User: The target is an HTH merR-type domain-containing protein from Aureispira: MSTLHQLAIGLSVSEKTLHAWNKSFKLTPTLNVEGHLVYTPSEKDLLLQIHHLIKERGFTIAGAKKELKKGPLDEKKKETIQKWREIQQFLVQLKDSID

The starting nanobody, numbered sequentially along its chain, is: DVQLVESGGGLVQAGGSLRVSCAASGRTVSNYDVGWFRQAPGKEREFVAAIFRYGGSAYYADSVKGRFTISRDSAKNTVYLQMNSLKPEDTAVYYCAAINPDKAGVVYRPSSYDYWGQGTQVTVSS

Predicted structure:
């Protein structure tokens, strides 16, 4: 669980920005016992994606929402190819270790 | 509809600073993603900087990062571009533009923008 304050620092955005993203992307961080807003790990992962789309790719908030719904096929394909390469490398290493 | 008027352009020596303003009327400027673009003679319109409607975060072209700052004064309904360490290649007509609220788009593409100002000339002499 990460606080809103910690994430603002880590993402180099204002807390005002994170509050705007909470509203726009319907994130509902909860209060901890100290009265600080905290995010679940899944909400943190979503915030990292939002940050990438807006701050690195320049999407408007509405554009980022559309991009998140799509689930980019090219990225899934790249992850699948990389996973196959990692499996192939593991199998080669295993084969070499068996004399 | 929002109407945008740029001002504050002029002649400045290389290494100098200048602030251009984008005054909005008809609507509250903080409800829009607002961008600055520039166009030098014989060149295509080039993205400079944008300020997002929510939270006021900014996005900059690589060529101006660390030198230019975009900001918004909601009380004056105005977006500013503070330009420091100016170079002759910064010479251009500077346009502000706005994206309709909730429109999907990309802030560095002129086609995302629905409203445009008439421009203000910035000239940087060597």
């Amino acid at each position: 669980m990460s606080t809103l304050h910690q994430l603002a620092i880590g993402l180099s955005v204002s807390e005002k920005t994170l509050h705007a993203w909470n509203k726009s992307f319907k994130l509902t961080p909860t209060l901890n016992v100290e009265g600080h807003l905290v995010y679940t790990p899944s909400e943190k992962d979503l915030l990292l994606q939002i940050h990438h789309l807006i701050k690195e790719r320049g999407f408007t908030i509405a554009g980022a929402k559309k991009e998140l719904k799509k689930g980019p096929l090219d990225e899934k394909k790249k992850e699948t190819i990389q996973k196959w390469r990692e499996i192939q490398q593991f199998l080669v290493q295993l084969k070499d270790s068996i004399d | 509809d929002v109407q945008l008027v740029e001002s504050g352009g002029g002649l400045v020596q290389a290494g100098g600073s200048l602030r251009v303003s984008c005054a909005a009327s008809g609507r509250t400027v903080s409800n829009y993603d607002v961008g600055w673009f520039r166009q030098a003679p014989g060149k295509e319109r080039e993205f400079v900087a944008a300020i997002f409607r929510y939270g006021g975060s900014a996005y900059y072209a690589d060529s101006v990062k660390g030198r230019f700052t975009i900001s918004r004064d909601s009380a004056k309904n105005t977006v500013y571009l503070q330009m420091n360490s100016l170079k002759p290649e910064d010479t251009a007509v500077y346009y502000c533009a706005a994206i309709n609220p909730d429109k999907a788009g990309v802030v560095y593409r002129p086609s995302s923008y629905d409203y445009w100002g008439q421009g203000t000339q910035v000239t940087v002499s060597s």

Where do they meet?

Model: The site centres on the target's Gly58–Phe59–Thr60 loop and its flanking helices, with target Thr17 and Ala20 on another helix. The binder approaches with CDR2 and CDR3. All structures and binding effects here come from computation, not measurement.

User: What does Phe52→Tyr do? This CDR2 residue rests against target Ile54.

Model: Predicted affinity rises, making this the best design so far. Tyr52 packs against target Ile54, Phe59 and Thr60 and hydrogen-bonds to the backbone of Ile54, Gly58 and Phe59. The added hydroxyl probably anchors the ring at the loop.

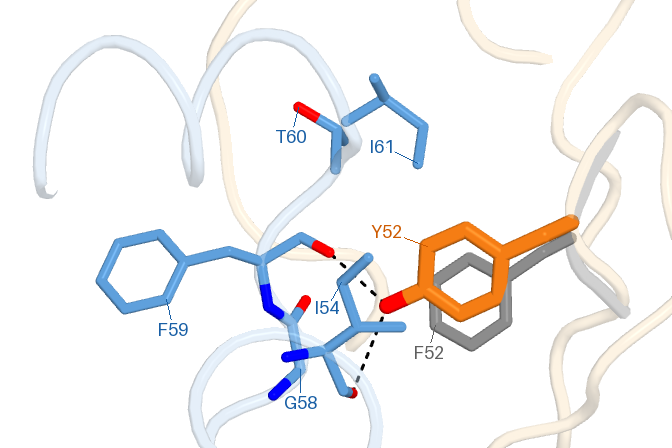
Phe52→Tyr beside target Ile54 and Gly58 to Ile61, with the old side chain gray, the new one orange and target residues blue. The close-ups each come from a single predicted structure, whose polar contacts are dashed; the text counts only contacts that most of the models share.

User: And Ser57→Arg + Tyr59→Phe + Gly105→Asn? Binder Ser57 grazes target Thr17, Ile54 and Lys55, Tyr59 covers target Lys55 to Gly58, and Gly105 hydrogen-bonds through its backbone to target Thr60.

Model: Predicted affinity falls sharply, and no reliable binding arrangement emerges. A side chain at 105 might disturb the backbone pairing, but the three effects cannot be separated.

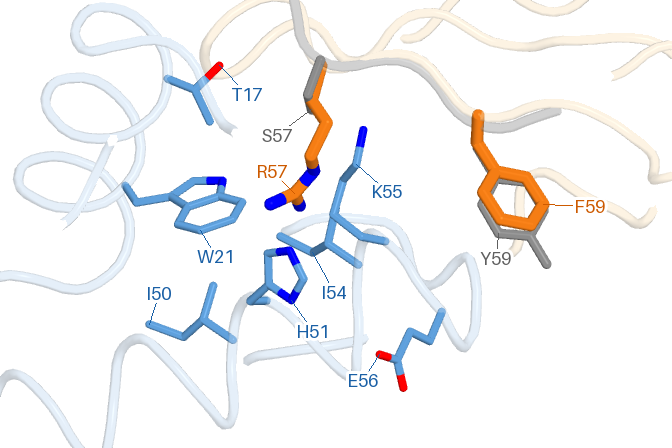
Tyr59→Phe and Ser57→Arg overlaid on the earlier pose, near target Thr17, Trp21, Ile54 and Lys55.

User: In CDR3, Ala104 touches target Ala62. What about Ala104→Val?

Model: The candidate loses any dependable placement, with a steep fall in predicted affinity. Branched valine may be too bulky this close to the target helix.

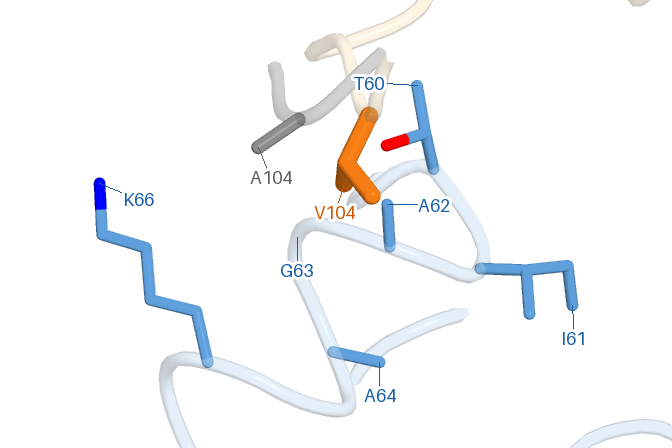
Ala104→Val overlaid on the earlier pose, near target Thr60, Ala62 and Lys66.

User: How about Tyr52→Phe + Val106→Asp + Val107→Ile? Tyr52 hydrogen-bonds to the target loop, Val106 lies against its Gly58 and Phe59, and Val107 pairs backbones with that Gly58.

Model: Predicted affinity falls a long way, leaving the complex uncertain. Removing the hydroxyl and placing a charge beside target Phe59 are both plausible causes.

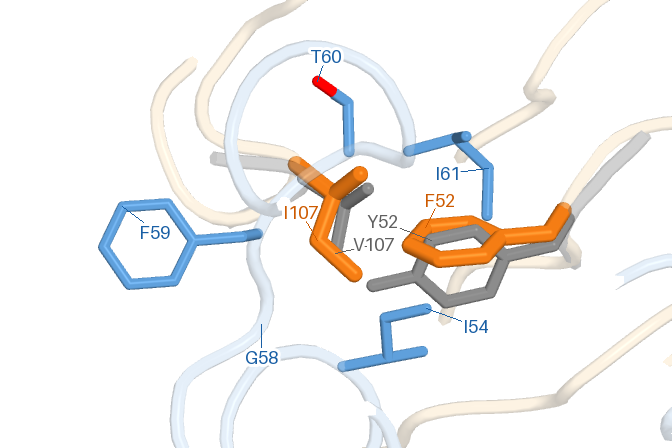
Tyr52→Phe and Val107→Ile overlaid on the earlier pose, near target Ile54 and Gly58 to Ile61.

User: What of Tyr59→Asp + Lys103→Arg + Ala104→Val? Tyr59 covers target Lys55 to Gly58, Lys103's backbone bonds to target Thr60, and Ala104 touches target Ala62.

Model: There is a large fall in predicted affinity and no trustworthy pose. Val104 does this alone, so the candidate says little about the other substitutions.

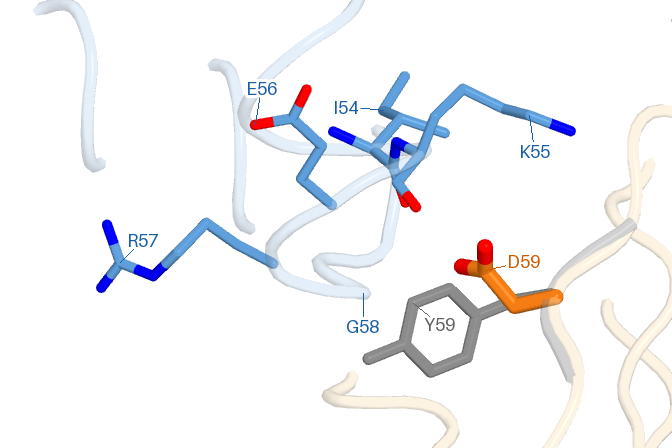
Tyr59→Asp overlaid on the earlier pose, beside target Ile54 to Gly58.

User: Val106 sits against target Gly58 and Phe59. What happens with Val106→Phe?

Model: Predicted affinity rises, and Phe106 joins Tyr52 in the best design so far. It packs on target Phe59, plausibly a better match of ring against ring. Binder Asp33, Tyr52 and Arg53 also gain contact with target Ile61, while contacts with target Glu56 and Ala62 lapse.

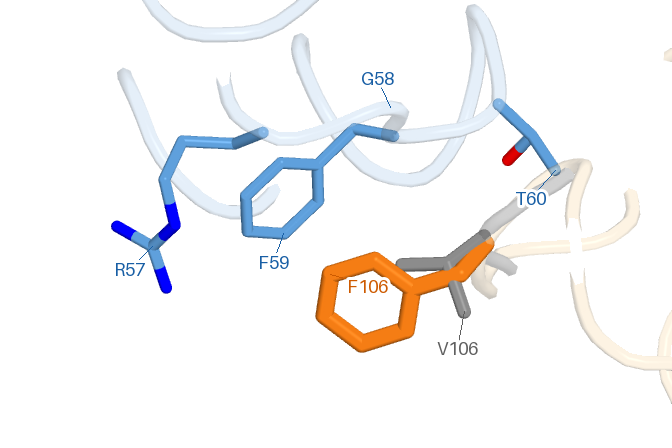
Val106→Phe beside target Arg57 to Thr60.

User: And Ser57→Ala + Tyr108→Phe + Ser112→Thr? Ser57 now rests on target Lys55, Tyr108 brushes target Arg57 and Gly58, and Ser112 skims target Thr60.

Model: Predicted affinity holds about level, so none is kept. Ala57 only grazes target Thr17, Phe108 packs on target Gly58, and Thr112 stays peripheral. Small gains and losses elsewhere may cancel.

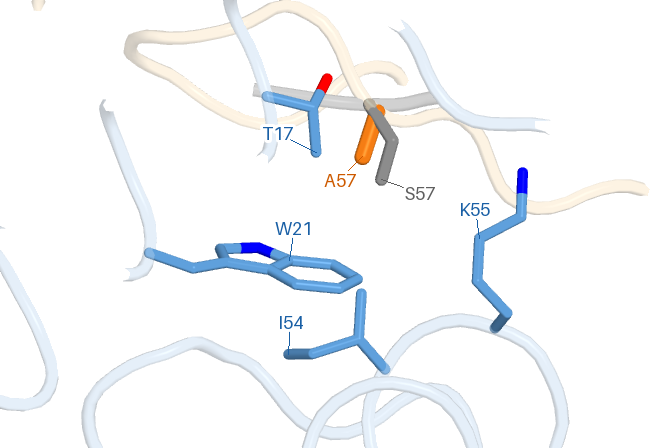
Ser57→Ala near target Thr17, Trp21, Ile54 and Lys55.

User: What about Tyr54→Glu + Ser57→Ala + Pro101→Val? Binder Tyr54 leans on target Lys23, Ser57 on target Lys55, and Pro101 just reaches target Ala62.

Model: With this set predicted affinity rises, and all three enter the best design so far. Glu54 and Ala57 touch the target only lightly, and Val101 has no lasting contact. However, binder Asp102 gains a hydrogen bond to the target's Ala62 backbone, and Tyr59 extends over target Glu56 and Arg57, though some contacts with target Thr60 and Ile61 go. The benefit may come from the loops resettling, but no single substitution can be credited.

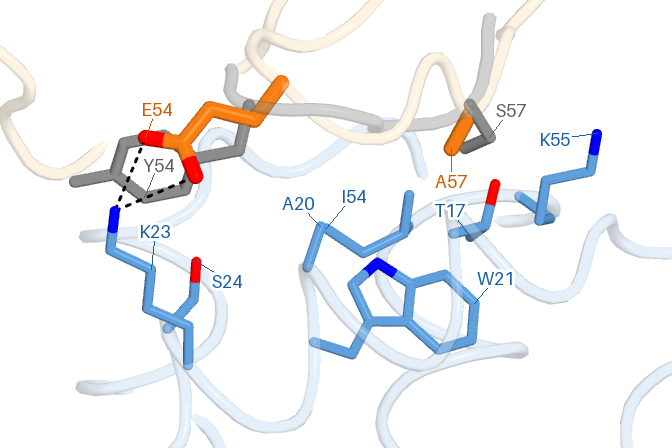
Ser57→Ala and Tyr54→Glu near target Thr17, Ala20, Lys23 and Lys55.

User: Asp102 also packs against target Ile61 and Ala62. What does Asp102→Thr do?

Model: Predicted affinity falls heavily, with no convincing complex. Aspartate's carboxylate can accept hydrogen bonds from exposed backbone at the start of a helix, a role that neutral, branched threonine probably fills poorly here.

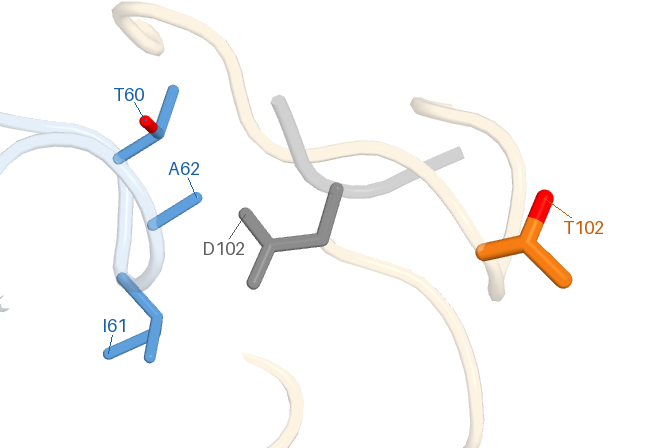
Asp102→Thr overlaid on the earlier pose, beside target Thr60, Ile61 and Ala62.

User: And Ala57→Pro + Tyr59→Asn + Ser112→Leu? Ala57 grazes target Thr17, Trp21, Ile54 and Lys55, Tyr59 spans target Lys55 to Gly58, and Ser112 skims target Thr60.

Model: The fall in predicted affinity is large. Pro57 packs on target Val13, Trp21 and Lys55, Asn59 bonds to the Lys55 backbone, and Leu112 remains marginal. But the tyrosine's broad packing is gone, as are the hydrogen bonds from binder Ala58 and Asp102. These losses probably outweigh the additions.

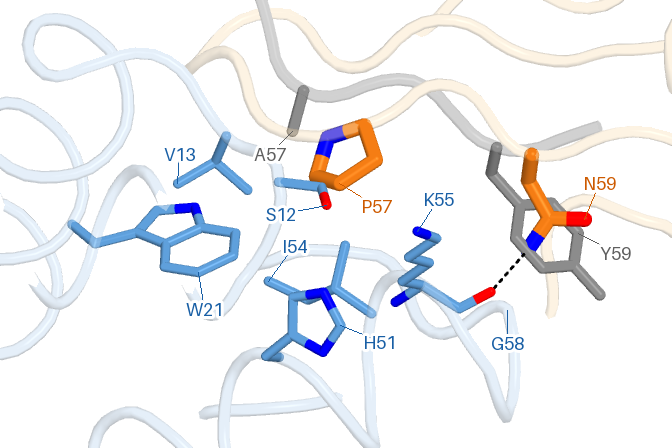
Tyr59→Asn and Ala57→Pro near target Val13, Trp21, Lys55 and Gly58.

User: What about Tyr52→Phe alone? Tyr52 currently packs against target Ile54, Phe59 and Ile61 and bonds to the Phe59 backbone.

Model: Predicted affinity falls. Phe52 still packs, against target Ile54, Thr60 and Ile61, but the hydrogen bond disappears. This supports a contribution from the hydroxyl itself.

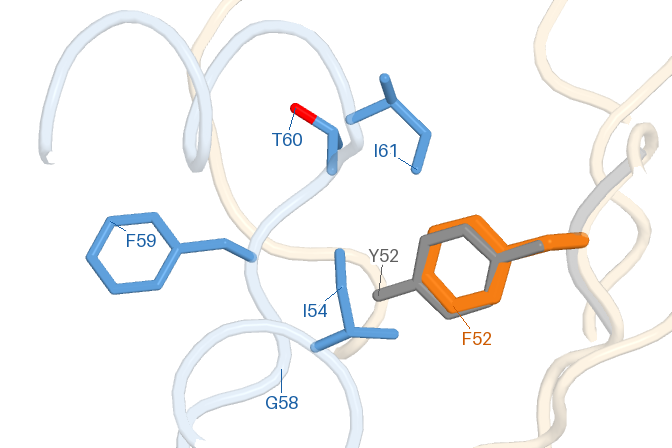
Tyr52→Phe beside target Ile54 and Gly58 to Ile61.

User: How does Phe106→Asp + Val107→Trp + Ser112→Arg fare? Phe106 rests on target Phe59, Val107 pairs with target Gly58 and touches Thr60, and Ser112 skims that Thr60.

Model: Predicted affinity falls steeply, and the binder finds no clear position. Losing the aromatic contact or crowding the backbone pairing with tryptophan could each be responsible.

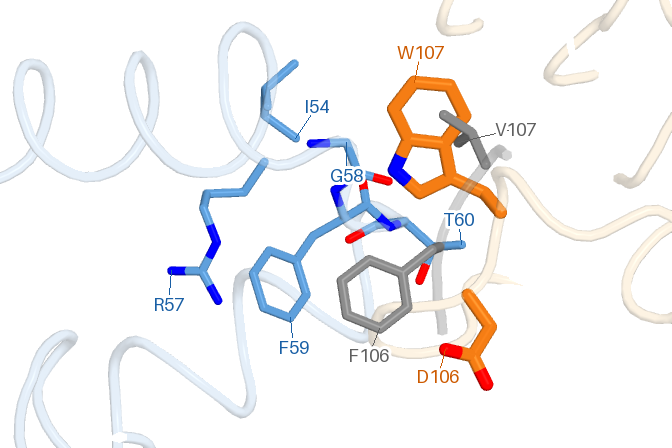
Val107→Trp and Phe106→Asp overlaid on the earlier pose, near target Arg57 to Thr60.

User: And Phe106→Asp by itself, at that contact with target Phe59?

Model: It is enough for a large fall in predicted affinity. Asp106 merely brushes target Arg57 to Thr60, and extra packing by binder Tyr52 and Tyr108 does not compensate. A short, charged side chain seems a poor partner for the target's ring.

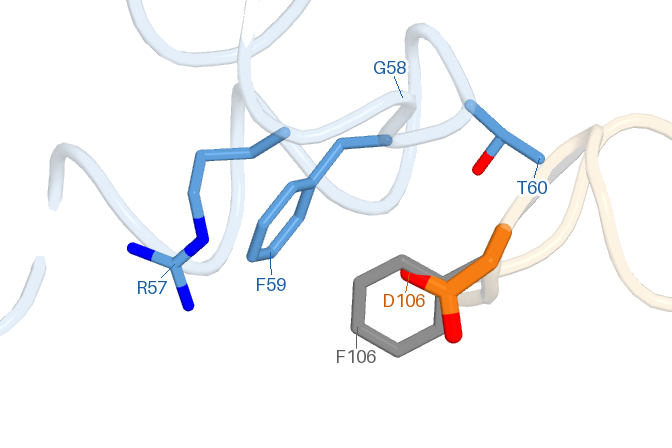
Phe106→Asp beside target Arg57 to Thr60.

User: What about Tyr52→Ser, where the tyrosine meets target Ile54, Phe59 and Ile61?

Model: No credible pose remains, and predicted affinity falls far. Serine has a hydroxyl, but probably can neither reach the target backbone nor fill the ring's space.

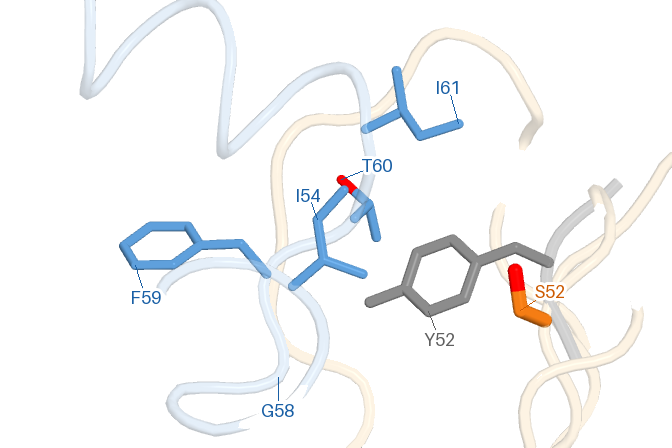
Tyr52→Ser beside target Ile54 and Gly58 to Ile61.

User: Binder Glu54 lightly touches target Ala20 and Lys23. What does Glu54→Tyr do?

Model: Predicted affinity is essentially unchanged, and Glu54 stays. Tyrosine only grazes target Lys16 and Ala20. This suggests that the glutamate is not the main source of the earlier three-substitution gain.

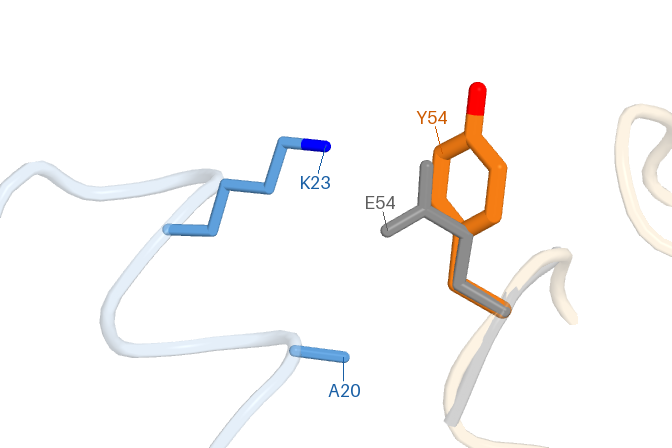
Glu54→Tyr near target Ala20 and Lys23.

User: And Tyr59→Leu + Ile99→Thr + Tyr108→Lys? Tyr59 covers target Lys55 to Gly58, while Ile99 brushes target Thr60 and Tyr108 brushes target Arg57 and Gly58.

Model: Predicted affinity falls markedly, without a reliable complex. Tyr59 has the most contact to lose, though the other substitutions could disturb CDR3.

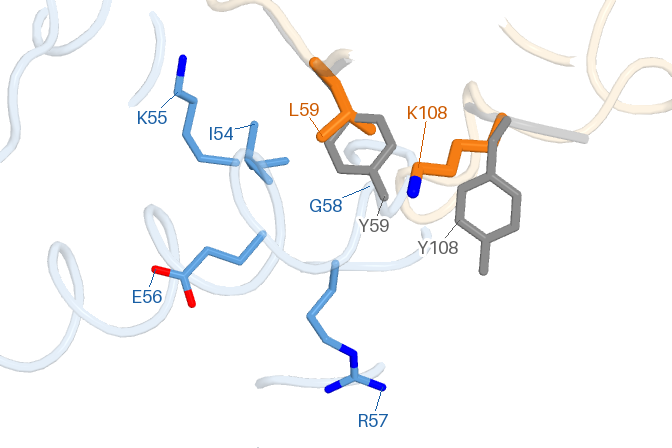
Tyr59→Leu and Tyr108→Lys overlaid on the earlier pose, near target Ile54 to Gly58.

User: What happens with Phe106→Asn, replacing the ring against target Phe59?

Model: Predicted affinity falls sharply, and the placement becomes uncertain. Asparagine is neutral, so aspartate's charge is probably not the whole problem. The position appears to need nonpolar surface.

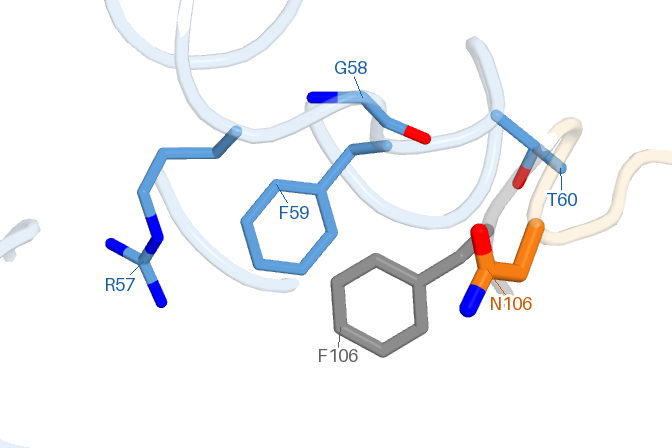
Phe106→Asn overlaid on the earlier pose, beside target Arg57 to Thr60.

User: Which design is best overall?

Model: The one carrying Phe52→Tyr + Tyr54→Glu + Ser57→Ala + Pro101→Val + Val106→Phe. Its interface is confidently modelled, and its predicted affinity is far above the starting design's.

Its sequence is: DVQLVESGGGLVQAGGSLRVSCAASGRTVSNYDVGWFRQAPGKEREFVAAIYREGGAAYYADSVKGRFTISRDSAKNTVYLQMNSLKPEDTAVYYCAAINVDKAGFVYRPSSYDYWGQGTQVTVSS

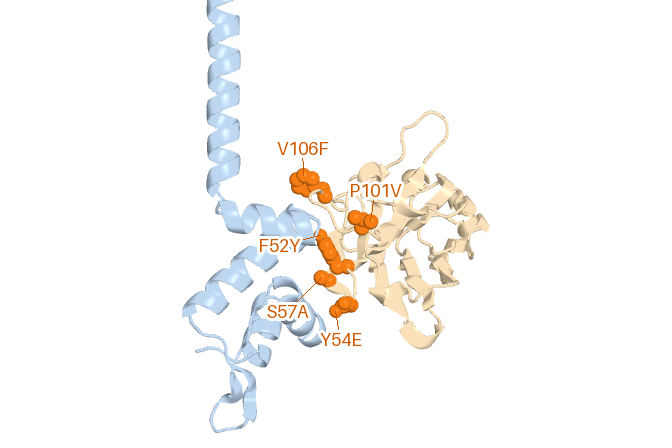
The whole final complex, with the target pale blue, the binder pale orange and side chains that differ from the start as orange spheres.

User: So what does this target want from a binder?

Model: The predictions favor a close grip on the target's Gly58–Phe59–Thr60 loop. Binder position 52 does best with tyrosine, which offers both a ring and a hydrogen bond to the target backbone. Position 106 favors a hydrophobic side chain against target Phe59, with phenylalanine ahead of valine. Position 102 prefers aspartate to threonine beside target Ile61 and Ala62.

Binder Lys103, Gly105 and Val107 hold the loop through backbone hydrogen bonds, while Gly55 and Ala58 do the same at target Thr17 and Lys55. Binder Tyr59 covers target Lys55 to Gly58 and looks worth keeping, although it is only ever replaced in combination. Binder position 54 accepts either glutamate or tyrosine.

The predictions argue against small polar residues at binder positions 52 and 106, branched valine in place of Ala104 and, more tentatively, added bulk at 105 and 107, where the two backbones meet.